# Redesigning an antibody Fv against an XRE-family regulator

The target was a transcriptional regulator with an XRE-family HTH domain, from Streptosporangiaceae.

Target sequence (possibly a single domain): MTTRQVVAPGRLNQNPKAVRRQRLIAGLSQKALAEKAGVSANHMCNIERGHRSASVEMLHRIATALECDIEGLLAE

Starting Fv, with heavy (H:) and light (L:) chains each numbered sequentially: VH: QVQLQESGPELVKPGASVKISCKASGYTSTNAANSWVKQSNGKSLEWIGIIFTQRGKTNYNQKFKGKATLTVDQASSTAYMQLNSLTSEDSAVYYCVRKDIISDPKFYWGQGTTLTVSS VL: DIVLTQSPSSIYASLGERVTLTCKASQDIYGLLNWFQQKPGKSPKTLIYRADELKDGVPSRFSGGGSGQDYSLTISSLEFEDIGIYYCLQYVKYPYTFGGGTRLEIK

The predicted pose of the binder on its target:
Amino acid sequence: MTTRQVVAPGRLNQNPKAVRRQRLIAGLSQKALAEKAGVSANHMCNIERGHRSASVEMLHRIATALECDIEGLLAE
Amino acid sequence: QVQLQESGPELVKPGASVKISCKASGYTSTNAANSWVKQSNGKSLEWIGIIFTQRGKTNYNQKFKGKATLTVDQASSTAYMQLNSLTSEDSAVYYCVRKDIISDPKFYWGQGTTLTVSS
Amino acid sequence: DIVLTQSPSSIYASLGERVTLTCKASQDIYGLLNWFQQKPGKSPKTLIYRADELKDGVPSRFSGGGSGQDYSLTISSLEFEDIGIYYCLQYVKYPYTFGGGTRLEIK
């Protein structure tokens, strides 16, 4: 059985600093971005802190809310 | 369901400009993006650019910079593409393609607008 | 720009045959690939999104797969209504790009 895919810090789909940077460029609070992307505020916070990995689906919604492509949010 | 209705076929002379519209109806989010796609002679599809409906932010394929200008009227849920300095190479079917932030990235397609540029 | 290479360019197959189309990306696209079908005289419509998610209303004989740079669309048992051109699209990086298409016809 594949357990729920909780990625430890350092093995994330997203680059947490890039997500934060793009959010700040867009002028959005974490709460406002979470609302726009259809993500819980807690989950958004954890994504930006690098405590949880965002699914590719979730990153696509976040990228759309930030009006950028997803490549800019992906881990290197 | 989102439905997209494009403006009707256009027959224009070389050197003219044309503005194609794409009206969204049904359930739509204020967080959406409209892309435009060119298909010539049933060949490969080419992405022209995207415009986000809230702030009007755009990103263009470099090939179409200067050729295409994208705008939106959020009040009427209508996206527009203006094509300038038309030549026969611009003759194609143009599709509007919409994604809604809350729905999946399924990309809803308009019916297409046929543009014919002839002398 | 990310180049998507579709193969084969054309398929002639019999009703009931299993058909597989491929789409190869010039770089990792992280499964952010959709498949569209364009029937003659019609606009494209989405069959599969995010590489392997079947859009509601699409027959279960369609499936998608792959990861990284290599993706495929499979029709488990070809039907007459499946005639058309199939395109892949990446939406990782601007400009978004399409494959050149695979034309599917019935023998």

All structures and effects on binding described here were computed, not measured.

## Trial 1

The first replacements were H:Gln54→Gly + H:Ile101→Val. The glutamine, in CDR-H2, had hydrogen-bonded to target Lys36, while the isoleucine, in CDR-H3, rested against target Thr64 and Ala65.

The variant was predicted to bind better and became the current lead. H:Val101 nestled among target Ala37, Arg61 and Thr64, H:Gly54 grazed Glu67, and H:Asn31 now met Lys36. Smaller residues may have let the loops settle closer, though neither replacement was tested alone.

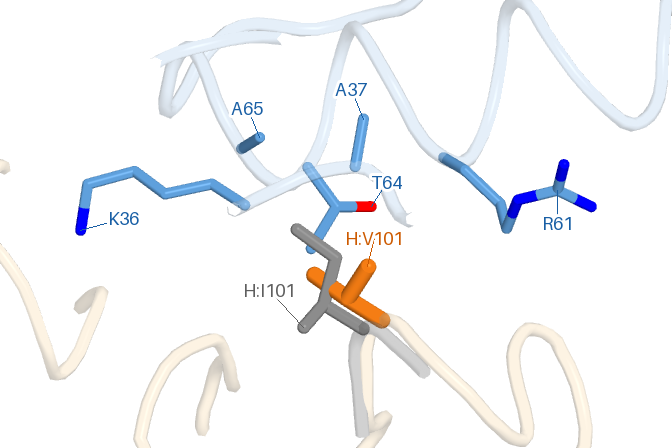
H:Ile101→Val, with the old side chain gray, the new one orange, and target Lys36, Ala37, Arg61, Thr64 and Ala65 blue. In every panel, a dashed line is a polar contact in that particular model; the text counts only contacts that most of the models share.

## Trial 2

H:Phe52→Lys + L:Arg50→Tyr altered a CDR-H2 ring lying against target Thr64 and Glu67, and a CDR-L2 arginine touching target Glu57.

The predicted loss was large, and the current lead stayed. The variant could not be placed reliably on the target, so its contacts were unknown. Losing either the aromatic surface or the positive charge beside Glu57 could have been responsible.

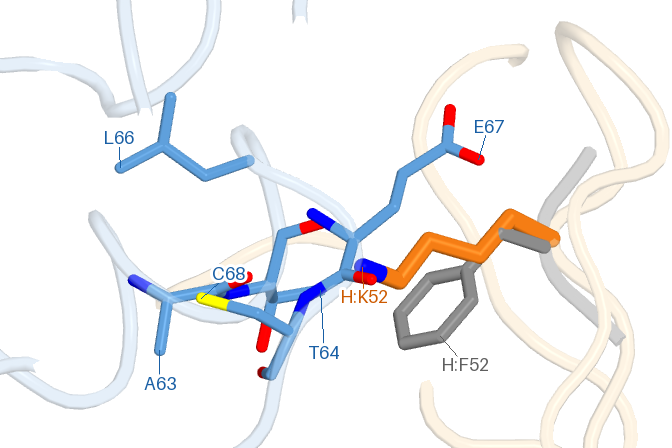
H:Phe52→Lys, overlaid on the earlier design's pose near target Thr64 and Glu67.

## Trial 3

Next came L:Leu32→Ile + L:Val92→Leu. The CDR-L1 leucine had touched target Val56 and Ile70, and the CDR-L3 valine lay against target Ile70 and Glu71, hydrogen-bonding to them backbone to backbone.

Predicted binding was about the same, and the pair was not kept. L:Ile32 met target His60, while L:Leu92 touched Ile70 without the backbone bonds. H:Lys99 also lost its hydrogen bond to His60. The rearranged hydrophobic contacts may have offset these losses.

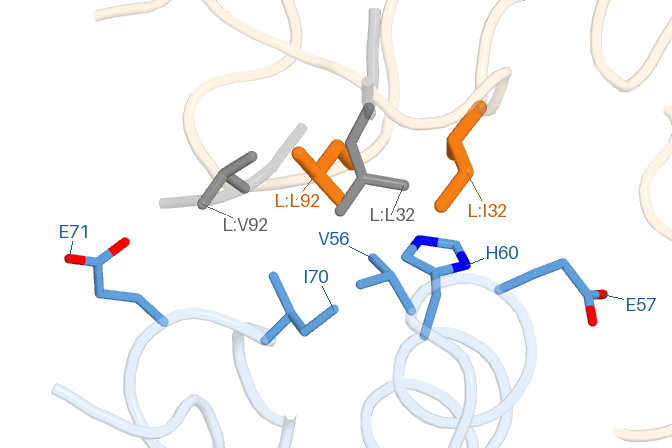
L:Leu32→Ile + L:Val92→Leu with target Val56, His60, Ile70 and Glu71.

## Trial 4

H:Phe52→Tyr + H:Ile102→Pro added a hydroxyl to the ring beside target Thr64 and Glu67, and changed a CDR-H3 residue that had no steady contact.

The modelled interaction got stronger, making this the current lead. H:Tyr52 kept the ring's contacts, H:Pro102 reached target Gly38, and H:Lys99 gained contact and a hydrogen bond with Thr64, although L:Val92 stopped resting on Ile70. Proline restricts the backbone and may have steadied CDR-H3, but the tyrosine could also have contributed.

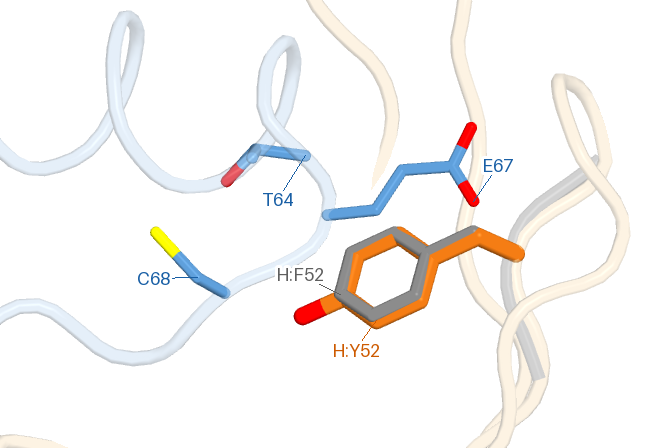
H:Phe52→Tyr beside target Thr64, Glu67 and Cys68.

## Trial 5

In H:Gly56→Arg + L:Tyr91→Met, the outgoing CDR-H2 glycine had only brushed target Glu67, and the CDR-L3 tyrosine had leaned on target His60.

This design was predicted to bind far more weakly and was dropped. No dependable model of its complex emerged. Arginine may have crowded a turn suited to glycine, or flexible methionine may have been a poor substitute for a flat ring.

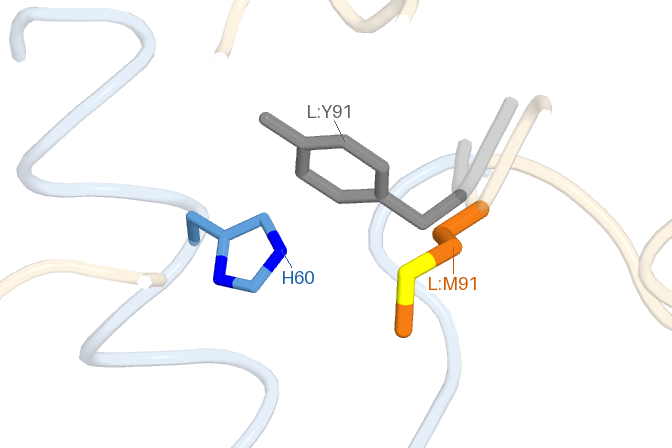
L:Tyr91→Met beside target His60.

## Trial 6

H:Arg55→Tyr was tried alone. This CDR-H2 arginine had touched target Ala26 and Glu67, hydrogen-bonding to the Leu66 backbone and, through its own backbone, to Glu67.

The replacement was predicted to impair binding severely and was discarded. The variant's position on the target was uncertain. Arginine's long side chain readily donates hydrogen bonds to backbone carbonyls, a role the rigid tyrosine probably could not fill.

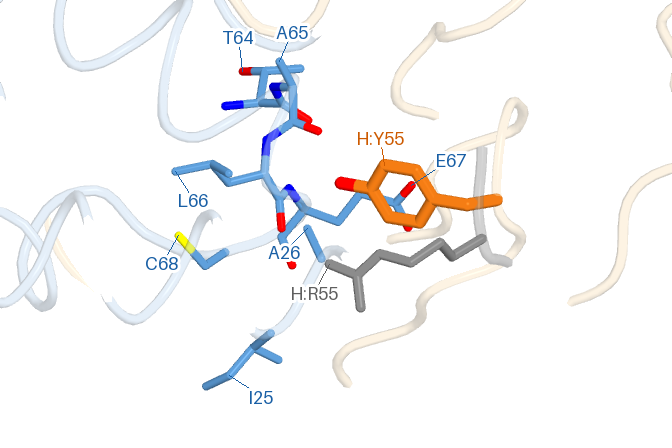
H:Arg55→Tyr, overlaid on the earlier design's pose near target Ala26, Leu66 and Glu67.

## Trial 7

H:Phe107→Leu removed a CDR-H3 ring that had touched target His60.

The result was a predicted loss, so phenylalanine stayed. Leucine made no lasting target contact, and renewed packing between L:Val92 and target Ile70 did not compensate. The smaller side chain probably fell short of the histidine.

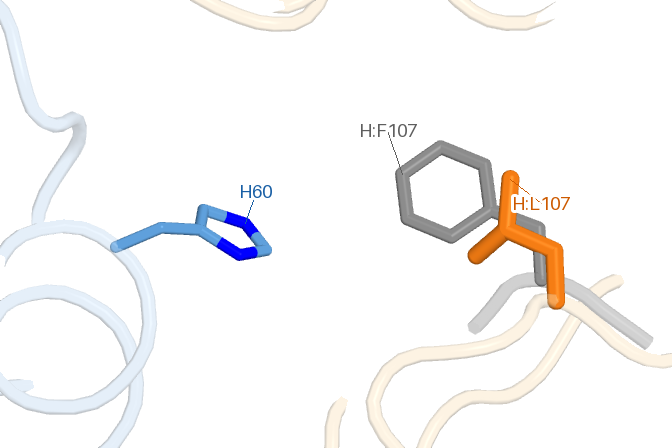
H:Phe107→Leu with target His60.

## Trial 8

L:Tyr91→Lys + L:Val92→Arg put adjacent positive charges into CDR-L3. The tyrosine had contacted target His60, while the valine touched Glu71 and bonded to the target backbone at Ile70 and Glu71.

The modelled interaction got much weaker, and the current lead stood. With no trustworthy placement, new contacts could not be assigned. Burying charged groups and losing the ring at His60 were both plausible costs.

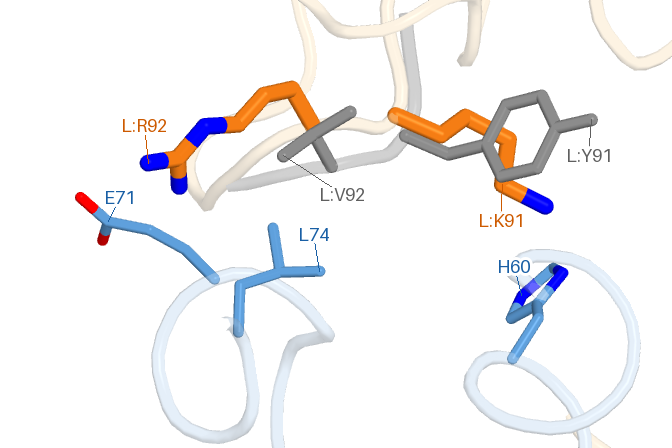
L:Tyr91→Lys + L:Val92→Arg, overlaid on the earlier design's pose near target His60, Glu71 and Leu74.

## Trial 9

H:Val101→Gly + H:Pro105→Val changed CDR-H3, where the valine had lain against target Arg61 and Thr64, and the proline against His60 and Arg61.

Predicted binding hardly changed, and neither replacement was adopted. H:Gly101 merely grazed target Thr64, as H:Val105 did His60, but H:Pro102 moved against Arg61 and Thr64. H:Lys99 lost its bond to His60, while H:Asp104 no longer sat near the like-charged target Glu57. Repacking and reduced repulsion may have balanced the lost contacts.

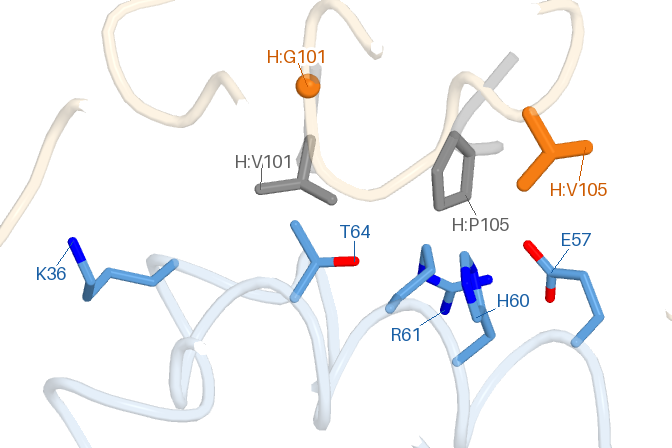
H:Val101→Gly + H:Pro105→Val with target Glu57, His60, Arg61 and Thr64.

## Trial 10

H:Lys99→Tyr replaced a CDR-H3 lysine that had hydrogen-bonded to target His60 and Thr64 and rested against the latter.

The variant was predicted to bind more tightly and became the current lead. H:Tyr99 lay against both residues without those bonds, and L:Tyr94 gained a hydrogen bond to the backbone of target Asp69. A broad ring probably covered this helix face better, while avoiding the cost of stripping water from a charged amine.

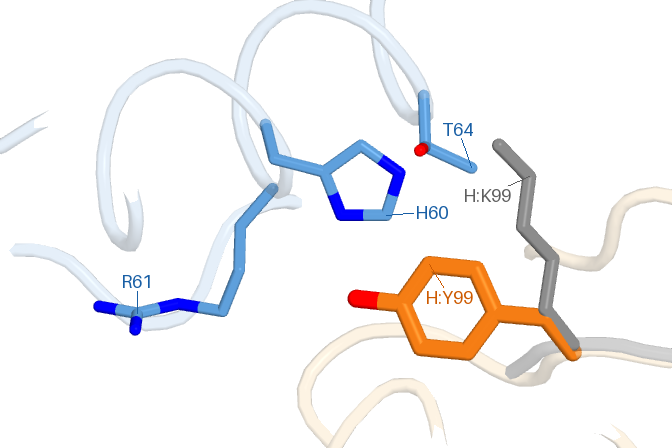
H:Lys99→Tyr with target His60, Arg61 and Thr64.

## Trial 11

The next pair was H:Pro102→Trp + L:Val92→Asn. The proline had touched target Gly38, and the valine had rested on target Ile70, with backbone bonds to Ile70 and Glu71.

A large predicted loss ruled the pair out. H:Trp102 still met Gly38, and L:Asn92 kept the valine's contacts except the bond to Ile70. These contacts did not explain the outcome, since that bond had also vanished in trial 3 at no net cost.

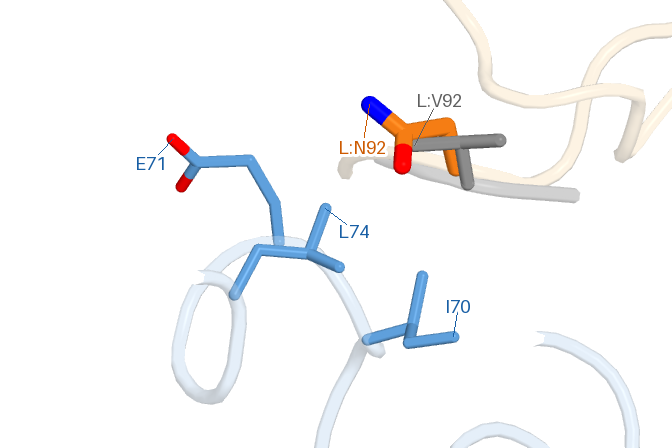
L:Val92→Asn with target Ile70, Glu71 and Leu74.

## Trial 12

H:Arg55→Ile + L:Tyr96→Arg exchanged the arginine at target Ala26, Leu66 and Glu67, along with a CDR-L3 tyrosine that skimmed target Asp69.

The design was predicted to bind far worse and was set aside. L:Arg96 formed a salt bridge with Asp69, but H:Ile55 now lay against target Glu57 and His60, implying a different orientation. Hydrogen bonds from L:Val92 and L:Tyr94 to the backbone of Ile70 and Asp69, respectively, disappeared. The salt bridge apparently could not make up for this rearrangement.

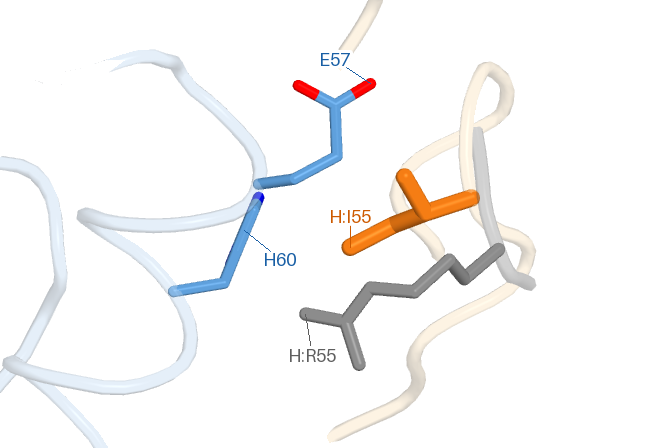
H:Arg55→Ile near target Glu57 and His60, with the old binder overlaid on the new pose.

## Trial 13

H:Asn31→Gly + H:Tyr52→Lys removed a CDR-H1 side chain that touched target Lys36 and bonded to its backbone, together with the ring against target Thr64 and Glu67.

The replacements were predicted to impair binding greatly and were not retained. No reliable complex was obtained. As in trial 2, lysine seemed a poor stand-in for the ring, although each time a second replacement could have been to blame.

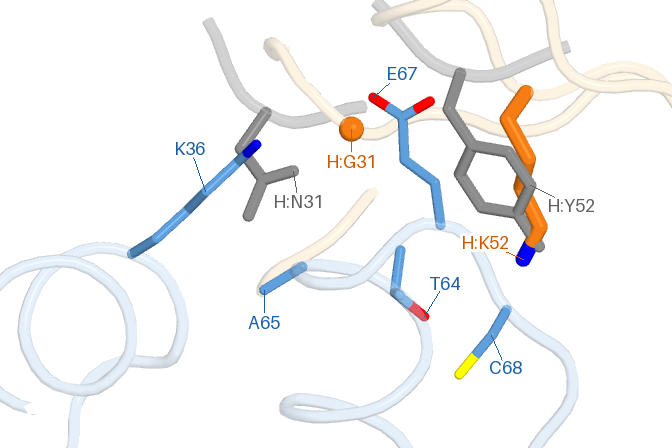
H:Asn31→Gly + H:Tyr52→Lys with target Lys36, Thr64 and Glu67.

## Trial 14

H:Pro102→Ala + L:Tyr30→Leu changed the proline at target Gly38 and a CDR-L1 tyrosine lying against target Val56 and Leu74.

The modelled interaction was about as strong as before, and the current lead remained. L:Leu30 kept the same partners, suggesting that an aliphatic side chain could serve this hydrophobic patch. H:Ala102 met target Ala37 and H:Val101 added Ala65, perhaps offsetting a lost bond between the H:Gly56 backbone and Glu67.

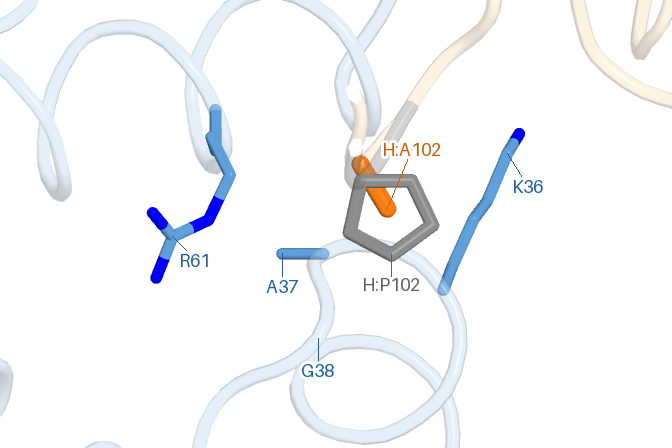
H:Pro102→Ala with target Lys36, Ala37, Gly38 and Arg61.

## Trial 15

H:Arg55→Lys + L:Lys93→Leu shortened the positive side chain at target Ala26, Leu66 and Glu67, and replaced a CDR-L3 lysine touching target Glu71.

The variant was predicted to bind much more weakly and was rejected. H:Lys55 held on to Glu67 but bonded to the backbone of Ala26 instead of Leu66, and L:Leu93 still touched Glu71. Backbone bonds from H:Gly56 to Glu67 and from L:Val92 to target Ile70 were lost. Arginine's particular geometry, the positive charge near Glu71, or both may have mattered.

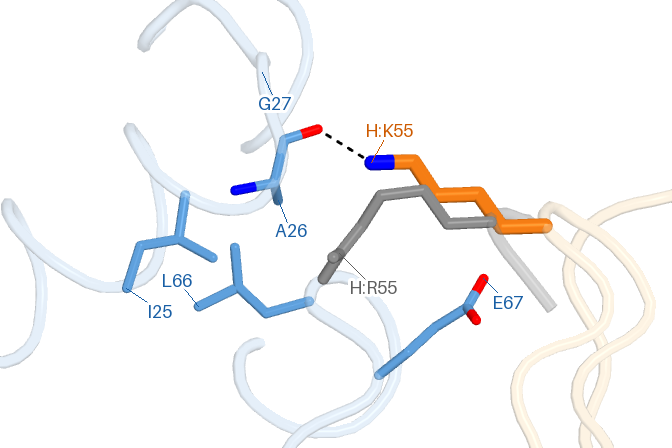
H:Arg55→Lys with target Ala26, Leu66 and Glu67.

## The resulting design

The best design came from trial 10 and was predicted to bind far better than the starting Fv. It carried H:Phe52→Tyr + H:Gln54→Gly + H:Lys99→Tyr + H:Ile101→Val + H:Ile102→Pro, and its interface was modelled with confidence.

Final sequence: VH: QVQLQESGPELVKPGASVKISCKASGYTSTNAANSWVKQSNGKSLEWIGIIYTGRGKTNYNQKFKGKATLTVDQASSTAYMQLNSLTSEDSAVYYCVRYDVPSDPKFYWGQGTTLTVSS VL: DIVLTQSPSSIYASLGERVTLTCKASQDIYGLLNWFQQKPGKSPKTLIYRADELKDGVPSRFSGGGSGQDYSLTISSLEFEDIGIYYCLQYVKYPYTFGGGTRLEIK

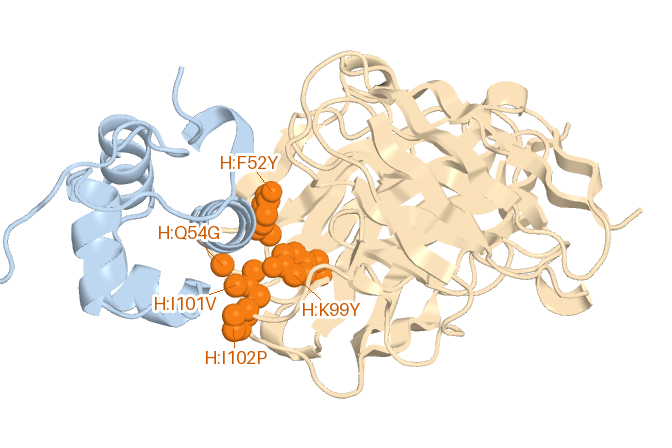
The final complex, with the target pale blue, the binder pale orange and the side chains that differ from the start as orange spheres.

## What this target wants from a binder

The predictions favored aromatic and compact nonpolar side chains along the target helix bearing His60, Arg61 and Thr64, supplied by H:Tyr52, H:Tyr99, H:Val101 and L:Tyr91. Single replacements supported tyrosine over lysine at H:99 and phenylalanine over leucine at H:107, although H:Phe107 was not among the final model's contacts.

Along target Leu66 to Glu71, the favored designs made hydrogen bonds involving backbone atoms, using H:Arg55, H:Gly56, H:Lys57, L:Val92 and L:Tyr94. The case for arginine at H:55 was especially consistent, as every variant lacking it showed a large predicted loss.

There was more latitude at L:30 and L:32, which faced the target's hydrophobic Val56, Ile70 and Leu74 and tolerated other nonpolar residues. H:101, H:102 and H:105 likewise accepted other small residues.

The predictions argued against replacing H:Arg55 or giving up rings near target His60. More tentatively, because these changes came in pairs, they disfavored positive charges at H:52, H:56, L:91 and L:92, bulk at H:102, asparagine at L:92, and removing the charges of L:Arg50 and L:Lys93 beside the target's glutamates.